# Nanobody substitutions against a DUF1287 domain-containing protein

The starting design was a 122-residue nanobody that lay against its target, a bacterial DUF1287 domain-containing protein, using all three CDR loops and part of its framework. Every structure and binding effect described here was inferred by computation, and none was observed experimentally.

Target sequence: MCGTASLTRQLQAQPILNMQPGDVLIRGGFPGHAVIVMDMAENAAGEKIYLLAQSYMPAQDIHILNNPNNKTMSPWYVLNNQDDIQTPEYFFTKEQLKTW

Starting nanobody: QVQLQESGGGLVQAGGSLRLSCAASGTILSEVPTGWYRQAPGKERELVASILAGGSTFYADSVKGRFTISRDNAKNTVYLQMNSLKPEDTAVYYCAVIIISGSGRYGADYYWGQGTQVTVSS

Structure prediction before any mutation:
Amino acid sequence: MCGTASLTRQLQAQPILNMQPGDVLIRGGFPGHAVIVMDMAENAAGEKIYLLAQSYMPAQDIHILNNPNNKTMSPWYVLNNQDDIQTPEYFFTKEQLKTW
Amino acid sequence: QVQLQESGGGLVQAGGSLRLSCAASGTILSEVPTGWYRQAPGKERELVASILAGGSTFYADSVKGRFTISRDNAKNTVYLQMNSLKPEDTAVYYCAVIIISGSGRYGADYYWGQGTQVTVSS
């Protein structure tokens, strides 16, 4: 279909704290990469966690990405507006969250 | 091989309570995140509650305050206490664990139980 640069032009910026399932993290450089927000949940204090996924080649299943920076919570990521998002192969900045 | 067996579903009137159980073998529930998911007819499967290896608990907004996830490590079993049930809670409830699979340093997959039906009548 389209490369990640083309998808970036079709999506709208989403403030990181407004993240919702179905949003995407995209880096549209060379080479471009995208992951999707799969699940979200929160605790009593309002702390939110999320899962990220991408398809492996060949694209038969969507696989959940481990969180390499937090082995205790992996594969869950903690939603915050302070840190970049490190996945196993790439990091994403909070400005790279897009919604449809 | 990971096996998950849900139990405790059934028919209940609105306002009632049910407690679901998920007994696991082939994985140690205190070492992986475990969750309850549900799927209503015509809808996508959605996360209801999660308990992390360290015991921290997280909930979907629609059930917060009404449902409680817990774990008994000695029995290798996770529970979902469902209170103040509503017709909208009607669904098949699935237990799932998320485990690193396949390709080494990244990638995890869900492992699912067979599901237990919860029906909430008005």
């Amino acid at each position: 279909m389209c490369g990640t640069a083309s998808l970036t032009r079709q999506l709208q910026a989403q403030p990181i704290l407004n993240m919702q399932p179905g949003d995407v993290l995209i880096r549209g450089g060379f080479p471009g990469h995208a992951v999707i927000v799969m699940d979200m949940a929160e605790n009593a204090a309002g702390e939110k966690i999320y899962l990220l996924a991408q398809s492996y080649m060949p694209a038969q299943d969507i696989h959940i990405l481990n969180n390499p920076n937090n082995k205790t919570m992996s594969p869950w990521y903690v939603l915050n507006n302070q840190d970049d998002i490190q996945t196993p192969e790439y990091f994403f900045t909070k400005e790279q969250l897009k919604t449809w | 091989q990971v096996q998950l067996q849900e139990s405790g579903g059934g028919l209940v009137q609105a306002g009632g309570s049910l407690r679901l159980s998920c007994a696991a073998s082939g994985t140690i529930l205190s070492e992986v995140p475990t969750g309850w998911y549900r799927q209503a007819p015509g809808k996508e499967r959605e996360l209801v509650a999660s308990i992390l290896a360290g015991g921290s608990t997280f909930y979907a907004d629609s059930v917060k305050g009404r449902f409680t996830i817990s774990r008994d490590n000695a029995k290798n079993t996770v529970y979902l206490q469902m209170n103040s049930l509503k017709p909208e809670d009607t669904a098949v409830y699935y237990c799932a664990v998320i485990i690193i699979s396949g390709s080494g340093r990244y990638g995890a997959d869900y492992y699912w139980g067979q599901g237990t039906q919860v029906t909430v009548s008005s």

Numbering runs sequentially along each chain, with no antibody scheme applied. The binder's Pro33, Leu47 and Leu52 gathered around target Trp76, and its framework Tyr37 hydrogen-bonded to target Asp39. In CDR2, Phe58 and Tyr59 lay along the target strand carrying Glu42, while CDR3 reached across target Ile64 and Asn66 to Pro88.

## CDR2 and the base of CDR3

The first mutant changed Leu52 to Ile and Ile98 to Lys. If both were made, the prediction ran, binding would be severely compromised. Leu52 had rested against target Met73 and Trp76, and Ile98 against target Pro75. The mutant could not be placed reliably, so its contacts were unknown. A charge in a nonpolar patch could be costly, as could a differently branched side chain, but the two effects were not separated.

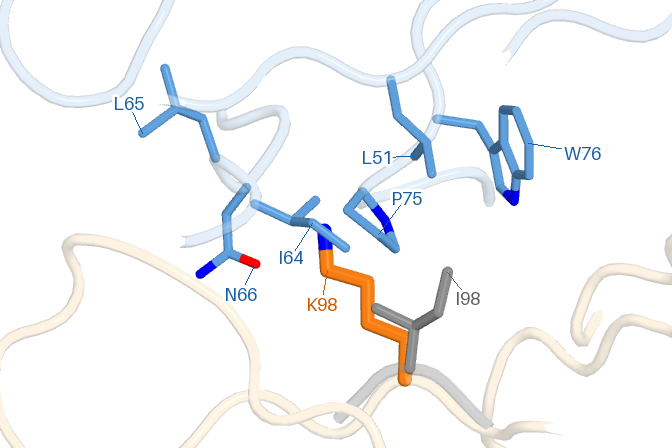
Ile98 to Lys, overlaid on the earlier pose near target Leu51, Ile64 and Pro75, with the old side chain gray, the new one orange and target residues blue. Dashes in these pictures mark polar contacts in a single prediction; the text goes by what most predictions agree on, which may be fewer bonds.

Where Asp109 to Arg and Tyr110 to Gln were made together, predicted affinity climbed sharply, and this mutant became the working design. Neither residue at 109 held a steady target contact. Gln110 gave up the tyrosine's hydrogen bond to target Asp39 but stayed against target Ile64. Meanwhile, binder Ile98 gained packing with target Leu51, and binder Ala108 with target Ile64. CDR3 may have settled more closely, though either substitution could have been responsible.

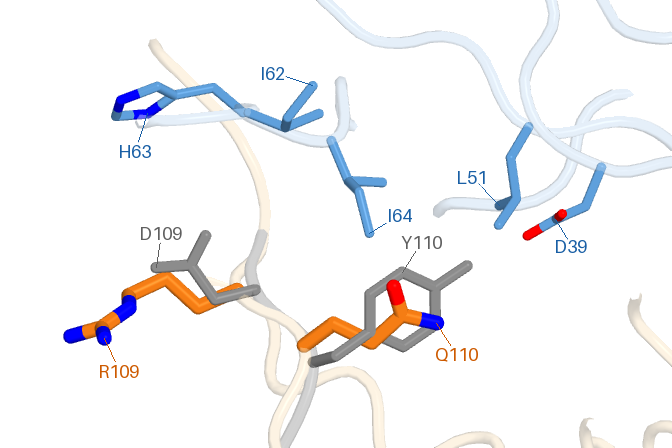
Tyr110 to Gln and Asp109 to Arg, with target Asp39, Leu51 and Ile64.

## CDR3 along the target strand at His63 to Leu65

The mutant with Ile100 to Leu and Gly107 to Tyr was predicted to bind more avidly than the working design, and replaced it. Ile100 had by now been lying against target Ser74 and Pro75, whereas Leu100 only grazed target Asn66. Gly107 had scarcely reached the target, but Tyr107 covered target His63 and Leu65 and hydrogen-bonded to Gln54 and Glu89. A ring with a polar tip plausibly suited that mixed surface. Binder Tyr106 also gained a backbone bond with target Asn66 and packing against Pro88 and Glu89, although binder Arg105 lost its salt bridge to that glutamate.

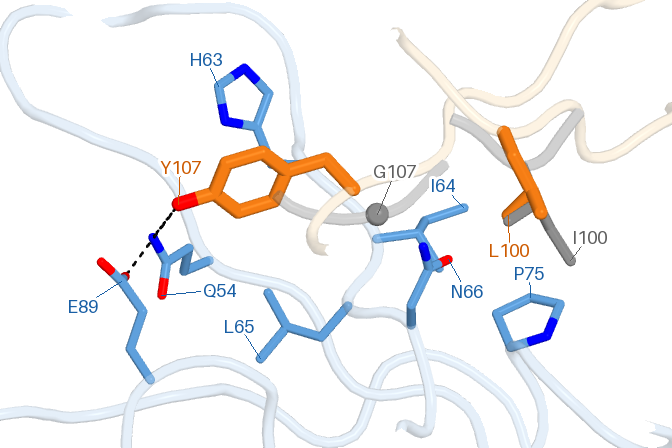
Gly107 to Tyr and Ile100 to Leu, with target Gln54, His63, Leu65, Asn66 and Glu89.

Tyr106 to Leu was assessed alone, and the computed verdict was a large loss. Leucine kept the backbone bond with target Asn66 and the contact with Pro88, but no longer lay against Glu89. Binder Tyr107 also lost its hydrogen bond to target Gln54. The broad ring at 106 may have both covered the surface and helped position its neighbor.

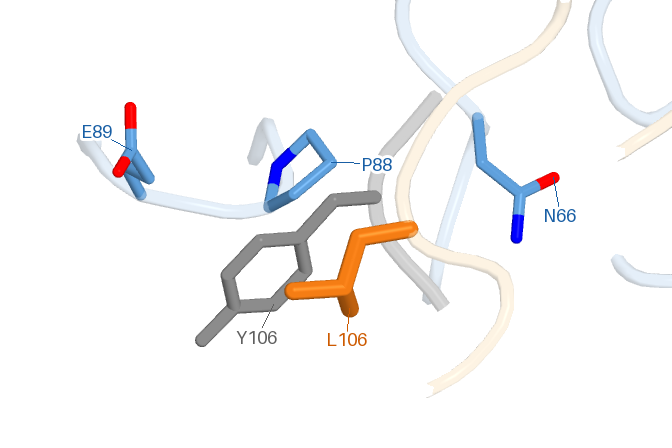
Tyr106 to Leu beside target Asn66, Pro88 and Glu89.

As far as predicted binding went, Leu52 to Met with Tyr106 to Phe was highly detrimental. No dependable model emerged to show what became of Leu52's contacts with target Met73 and Trp76, or Tyr106's with target Pro88 and Glu89. Methionine is more flexible than leucine, and phenylalanine lacks tyrosine's hydroxyl; either difference might have mattered.

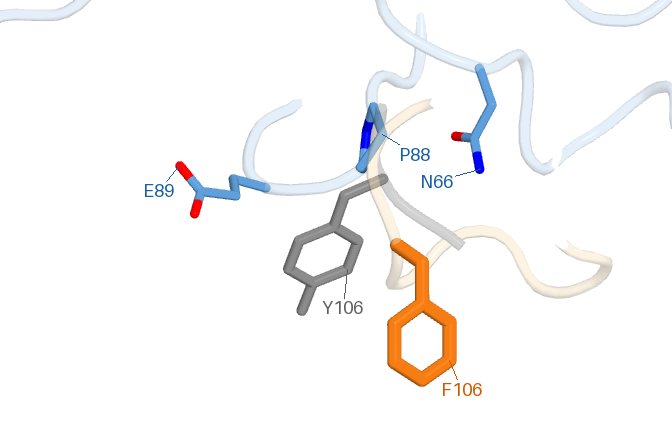
Tyr106 to Phe beside target Asn66, Pro88 and Glu89.

## Around target Trp76

If Ser50 to Met and Arg109 to Phe were made, binding would be expected to suffer badly. Ser50 in CDR2 had only brushed target Trp76, and methionine made fuller contact. However, Arg109 had formed a salt bridge with target Asp61 in the working design, and phenylalanine found no steady partner. CDR3 gained contacts with target Asn66 and Pro75, but lost Ile98's packing against target Ile64 and Tyr107's hydrogen bond to target Glu89. The additions apparently did not repay the losses.

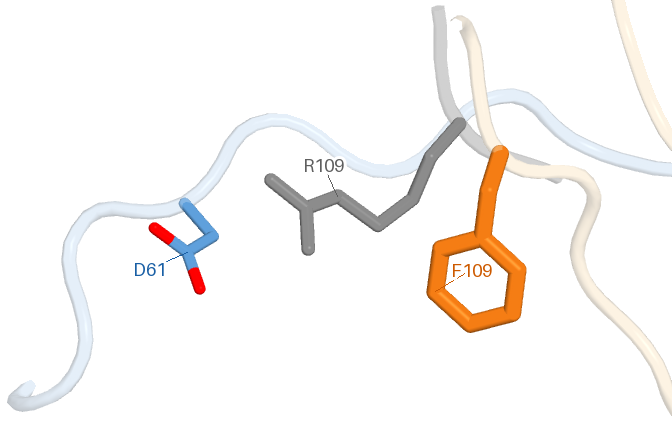
Arg109 to Phe near target Asp61.

Where Leu52 to Met was paired with Tyr59 to Thr, expected affinity fell steeply. Leu52 had touched target Met73 and Trp76, Tyr59 had shared a backbone hydrogen bond with target Glu42, and the mutant's placement was uncertain. Two poor results cast suspicion on Met52, though neither tested it alone.

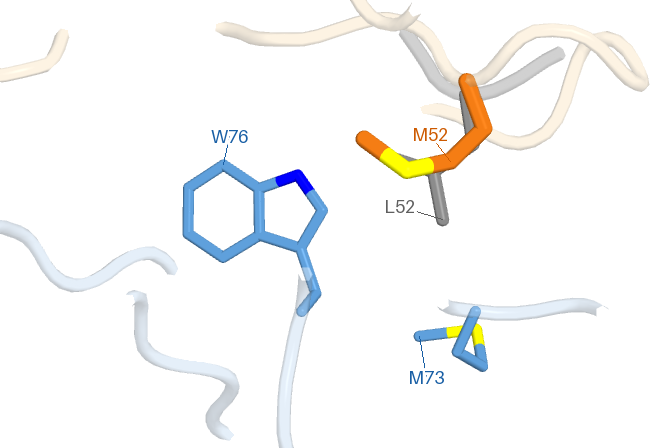
Leu52 to Met beside target Met73 and Trp76.

The Pro33 to Leu mutant was predicted to bind far less avidly than the working design. This CDR1 proline had sat against target Trp76, and leucine reached Pro75 as well. Elsewhere, binder Lys64 and Tyr107 gained contacts, but CDR3 lost its packing against target Leu51, its hydrogen bond to target Glu89 and its salt bridge with target Asp61. Proline's compact, rigid ring may have let the other loops seat properly.

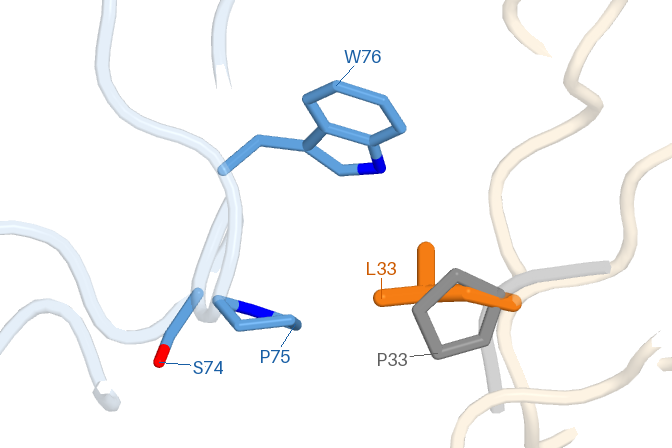
Pro33 to Leu beside target Ser74, Pro75 and Trp76.

## The strand contacts of CDR3 and CDR2

For Tyr107 to Gly, a reversion, the computed verdict was a loss. The hydrogen bonds to target Gln54 and Glu89 disappeared, and packing against His63 and Leu65 gave way to glancing contacts. Binder Tyr106 also lost its backbone bond with target Asn66. Because Leu100 stayed in place, this mutant isolated a contribution from Tyr107.

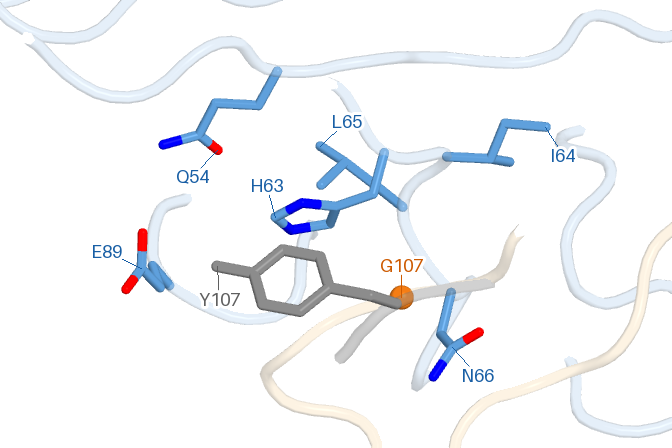
Tyr107 to Gly, with target Gln54, His63, Leu65 and Glu89.

For modelled binding, Phe58 to Leu was strongly detrimental. The phenyl ring had spanned target Ala41, Glu42, Asn43 and Ile49, and with leucine there was no trustworthy pose. Hydrophobicity alone seemed insufficient here, perhaps because the patch needed a broad, flat ring.

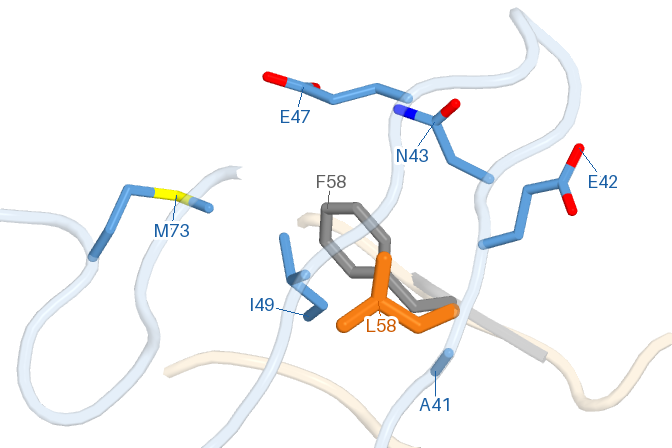
Phe58 to Leu, overlaid on the earlier pose near target Ala41, Glu42, Asn43 and Ile49.

With Ser56 to Gly and Tyr107 to Arg, binding was predicted to be greatly weakened. Ser56 had no lasting target contact, while Tyr107 had supplied both packing and hydrogen bonds. Arginine might seem a natural partner for target Glu89, but no reliable complex supported that pairing. Losing the ring or loosening CDR2 with glycine could each have contributed.

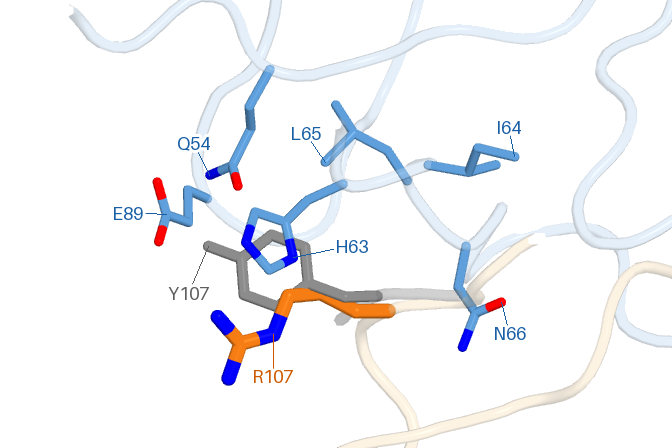
Tyr107 to Arg, with target Gln54, His63, Leu65 and Glu89.

Where Tyr59 to His and Arg109 to Phe were combined, predicted affinity dropped sharply. The old residues had provided the backbone bond with target Glu42 and the salt bridge with target Asp61; the new ones could not be located with confidence. Phenylalanine cannot form that bridge and had now appeared in two poor mutants, though always with another substitution.

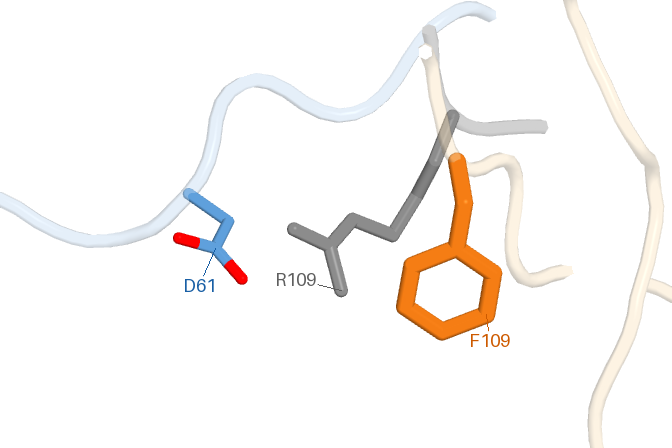
Arg109 to Phe, overlaid on the earlier pose near target Asp61.

The mutant carrying Tyr106 to Trp and Tyr107 to Leu was expected to bind less avidly than the working design. Trp106 kept the tyrosine's contacts and added target Tyr56. Leu107 touched target Tyr56 and His63, but gave up Leu65 and the hydrogen bonds to Gln54 and Glu89. Those losses may have outweighed the extra nonpolar contact.

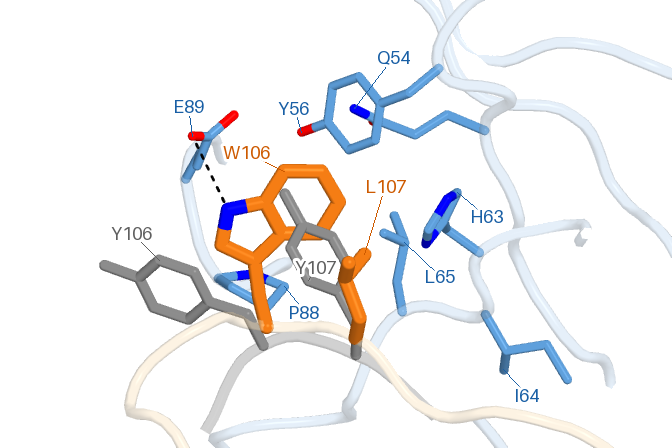
Tyr106 to Trp and Tyr107 to Leu, with target Tyr56, His63, Pro88 and Glu89.

## CDR3 near target Pro75 and Asn66

Ile98 to Val and Gly104 to Asp were assessed together, and the verdict was a predicted loss. Valine, one carbon smaller, still met target Ile64 and Pro75 but no longer reached Leu51. Position 104 had no steady partner before or after, and binder Arg109 lost its bridge to target Asp61. Reduced packing was a plausible cause, although replacing glycine could also have altered the loop.

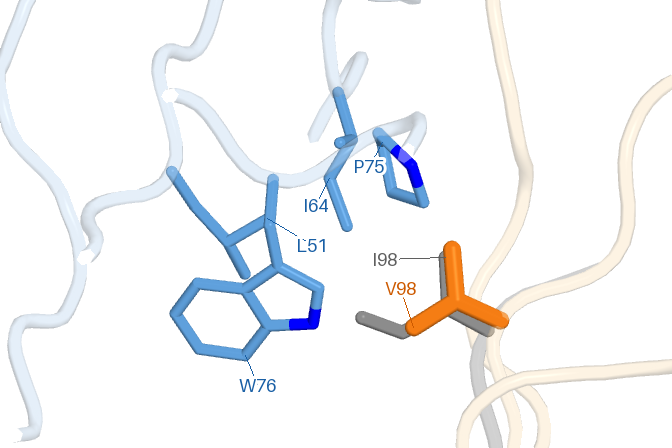
Ile98 to Val among target Leu51, Ile64, Pro75 and Trp76.

As far as computed binding went, Leu100 to Asp was beneficial, and it joined the working design. Leucine had only skimmed target Asn66, whereas aspartate hydrogen-bonded to it. The backbone of binder Tyr107 gained a bond to the same residue. A short hydrogen-bond acceptor apparently suited this amide better than a nonpolar side chain did.

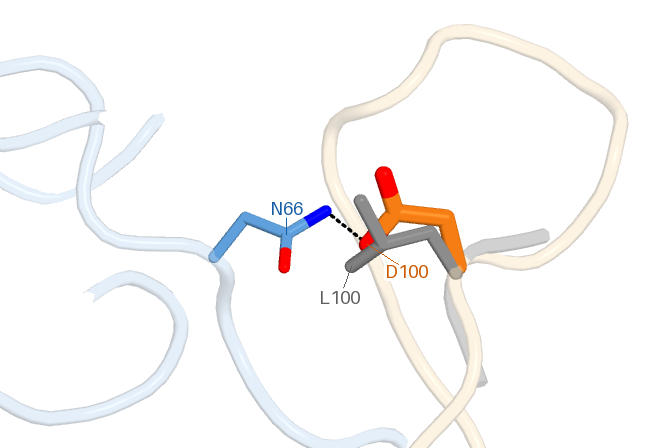
Leu100 to Asp beside target Asn66.

## CDR2 and CDR3 across the two strands

If Phe58 to Lys and Tyr107 to Pro were made, predicted binding would be heavily compromised. The pair removed one ring from the target patch around Ile49 and another from target His63 and Leu65, leaving no convincing pose. Proline also restricts the backbone and lacks an amide hydrogen, which may have disturbed the bonding near target Asn66.

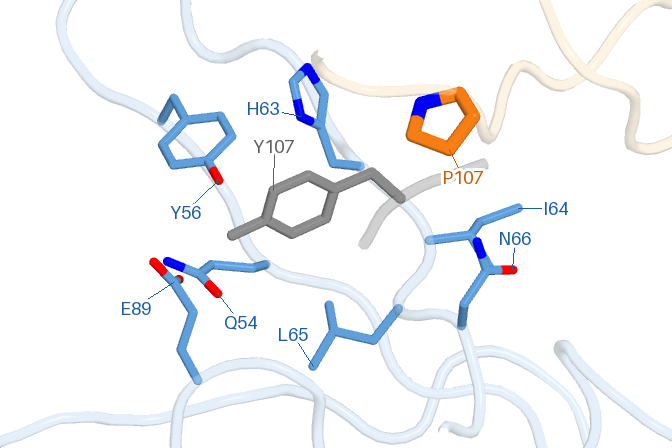
Tyr107 to Pro, overlaid on the earlier pose near target His63, Leu65, Asn66 and Glu89.

Where Gly104 to Ser and Arg105 to Gly were made, predicted affinity was roughly preserved, and the working design stayed as it was. Position 104 still had no steady target contact. Position 105 bonded to target Asn66 through its backbone, which glycine also did, so the arginine side chain seemed dispensable.

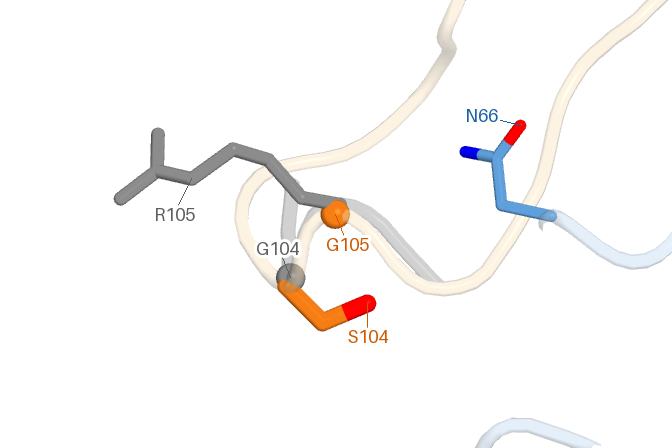
Arg105 to Gly and Gly104 to Ser near target Asn66.

The mutant with Phe58 to Tyr and Tyr59 to Val was expected to bind about as well as the working design, and was not adopted. Tyr58 retained the ring's packing and added a hydrogen bond to target Glu47, with no evident net benefit. Val59 kept the backbone bond with target Glu42. This fitted a need for a ring at 58 and mainly for the backbone at 59.

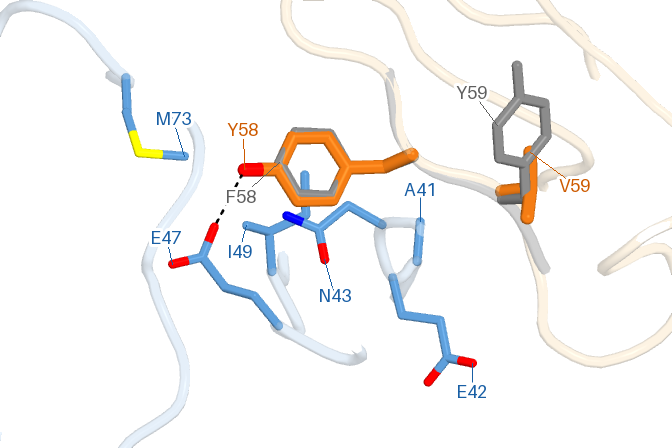
Phe58 to Tyr and Tyr59 to Val, with target Glu42, Asn43, Glu47 and Ile49.

Thr57 to Pro with Arg109 to Lys drew a neutral computed verdict, and neither was kept. Both threonine and proline made only marginal contact with target Asn43. Arg109 no longer had a steady target partner in this working design, nor did lysine, suggesting that the earlier salt bridge was not essential.

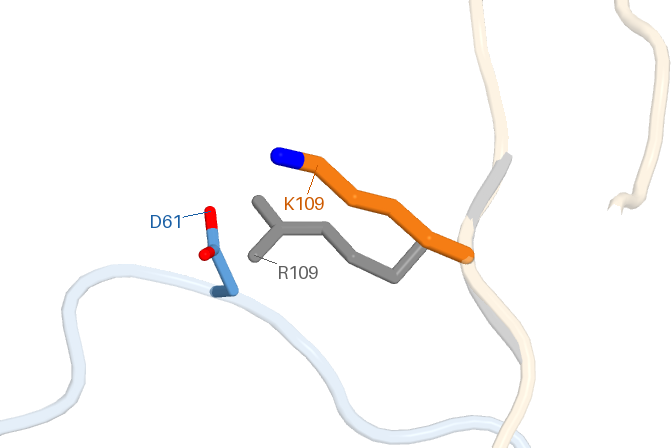
Arg109 to Lys near target Asp61.

## The whole interface

The best design differed from the start by four substitutions: Ile100 to Asp, Gly107 to Tyr, Asp109 to Arg and Tyr110 to Gln. It was predicted to bind far better than the starting nanobody, with a confidently modelled interface.

Final nanobody: QVQLQESGGGLVQAGGSLRLSCAASGTILSEVPTGWYRQAPGKERELVASILAGGSTFYADSVKGRFTISRDNAKNTVYLQMNSLKPEDTAVYYCAVIIDSGSGRYYARQYWGQGTQVTVSS

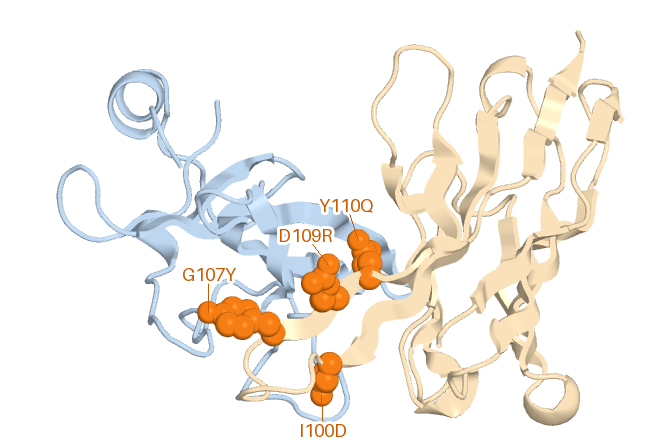
The final complex, with the target pale blue, the binder pale orange and side chains that differ from the start as orange spheres.

The predictions favored a CDR3 whose backbone bonded to target Ile64 and Asn66, supported by a short acceptor, aspartate, at binder position 100. They preferred tyrosine at 106 for broad packing, tyrosine at 107 for packing plus hydrogen bonding, and probably the full nonpolar reach of isoleucine at 98. Arg109 and Gln110 helped as a pair, and lysine appeared acceptable at 109.

Outside CDR3, they favored an aromatic ring at binder position 58, the backbone bond from 59 to target Glu42, and keeping Pro33 and probably Leu52 against target Trp76. Binder positions 57, 59, 104 and 105 tolerated some changes. The clearest things to avoid were leucine at 33, 58 or 106 and glycine at 107, each predicted to weaken binding on its own. Met52, Lys98 and Phe109 also looked risky, although they were tested only alongside other substitutions.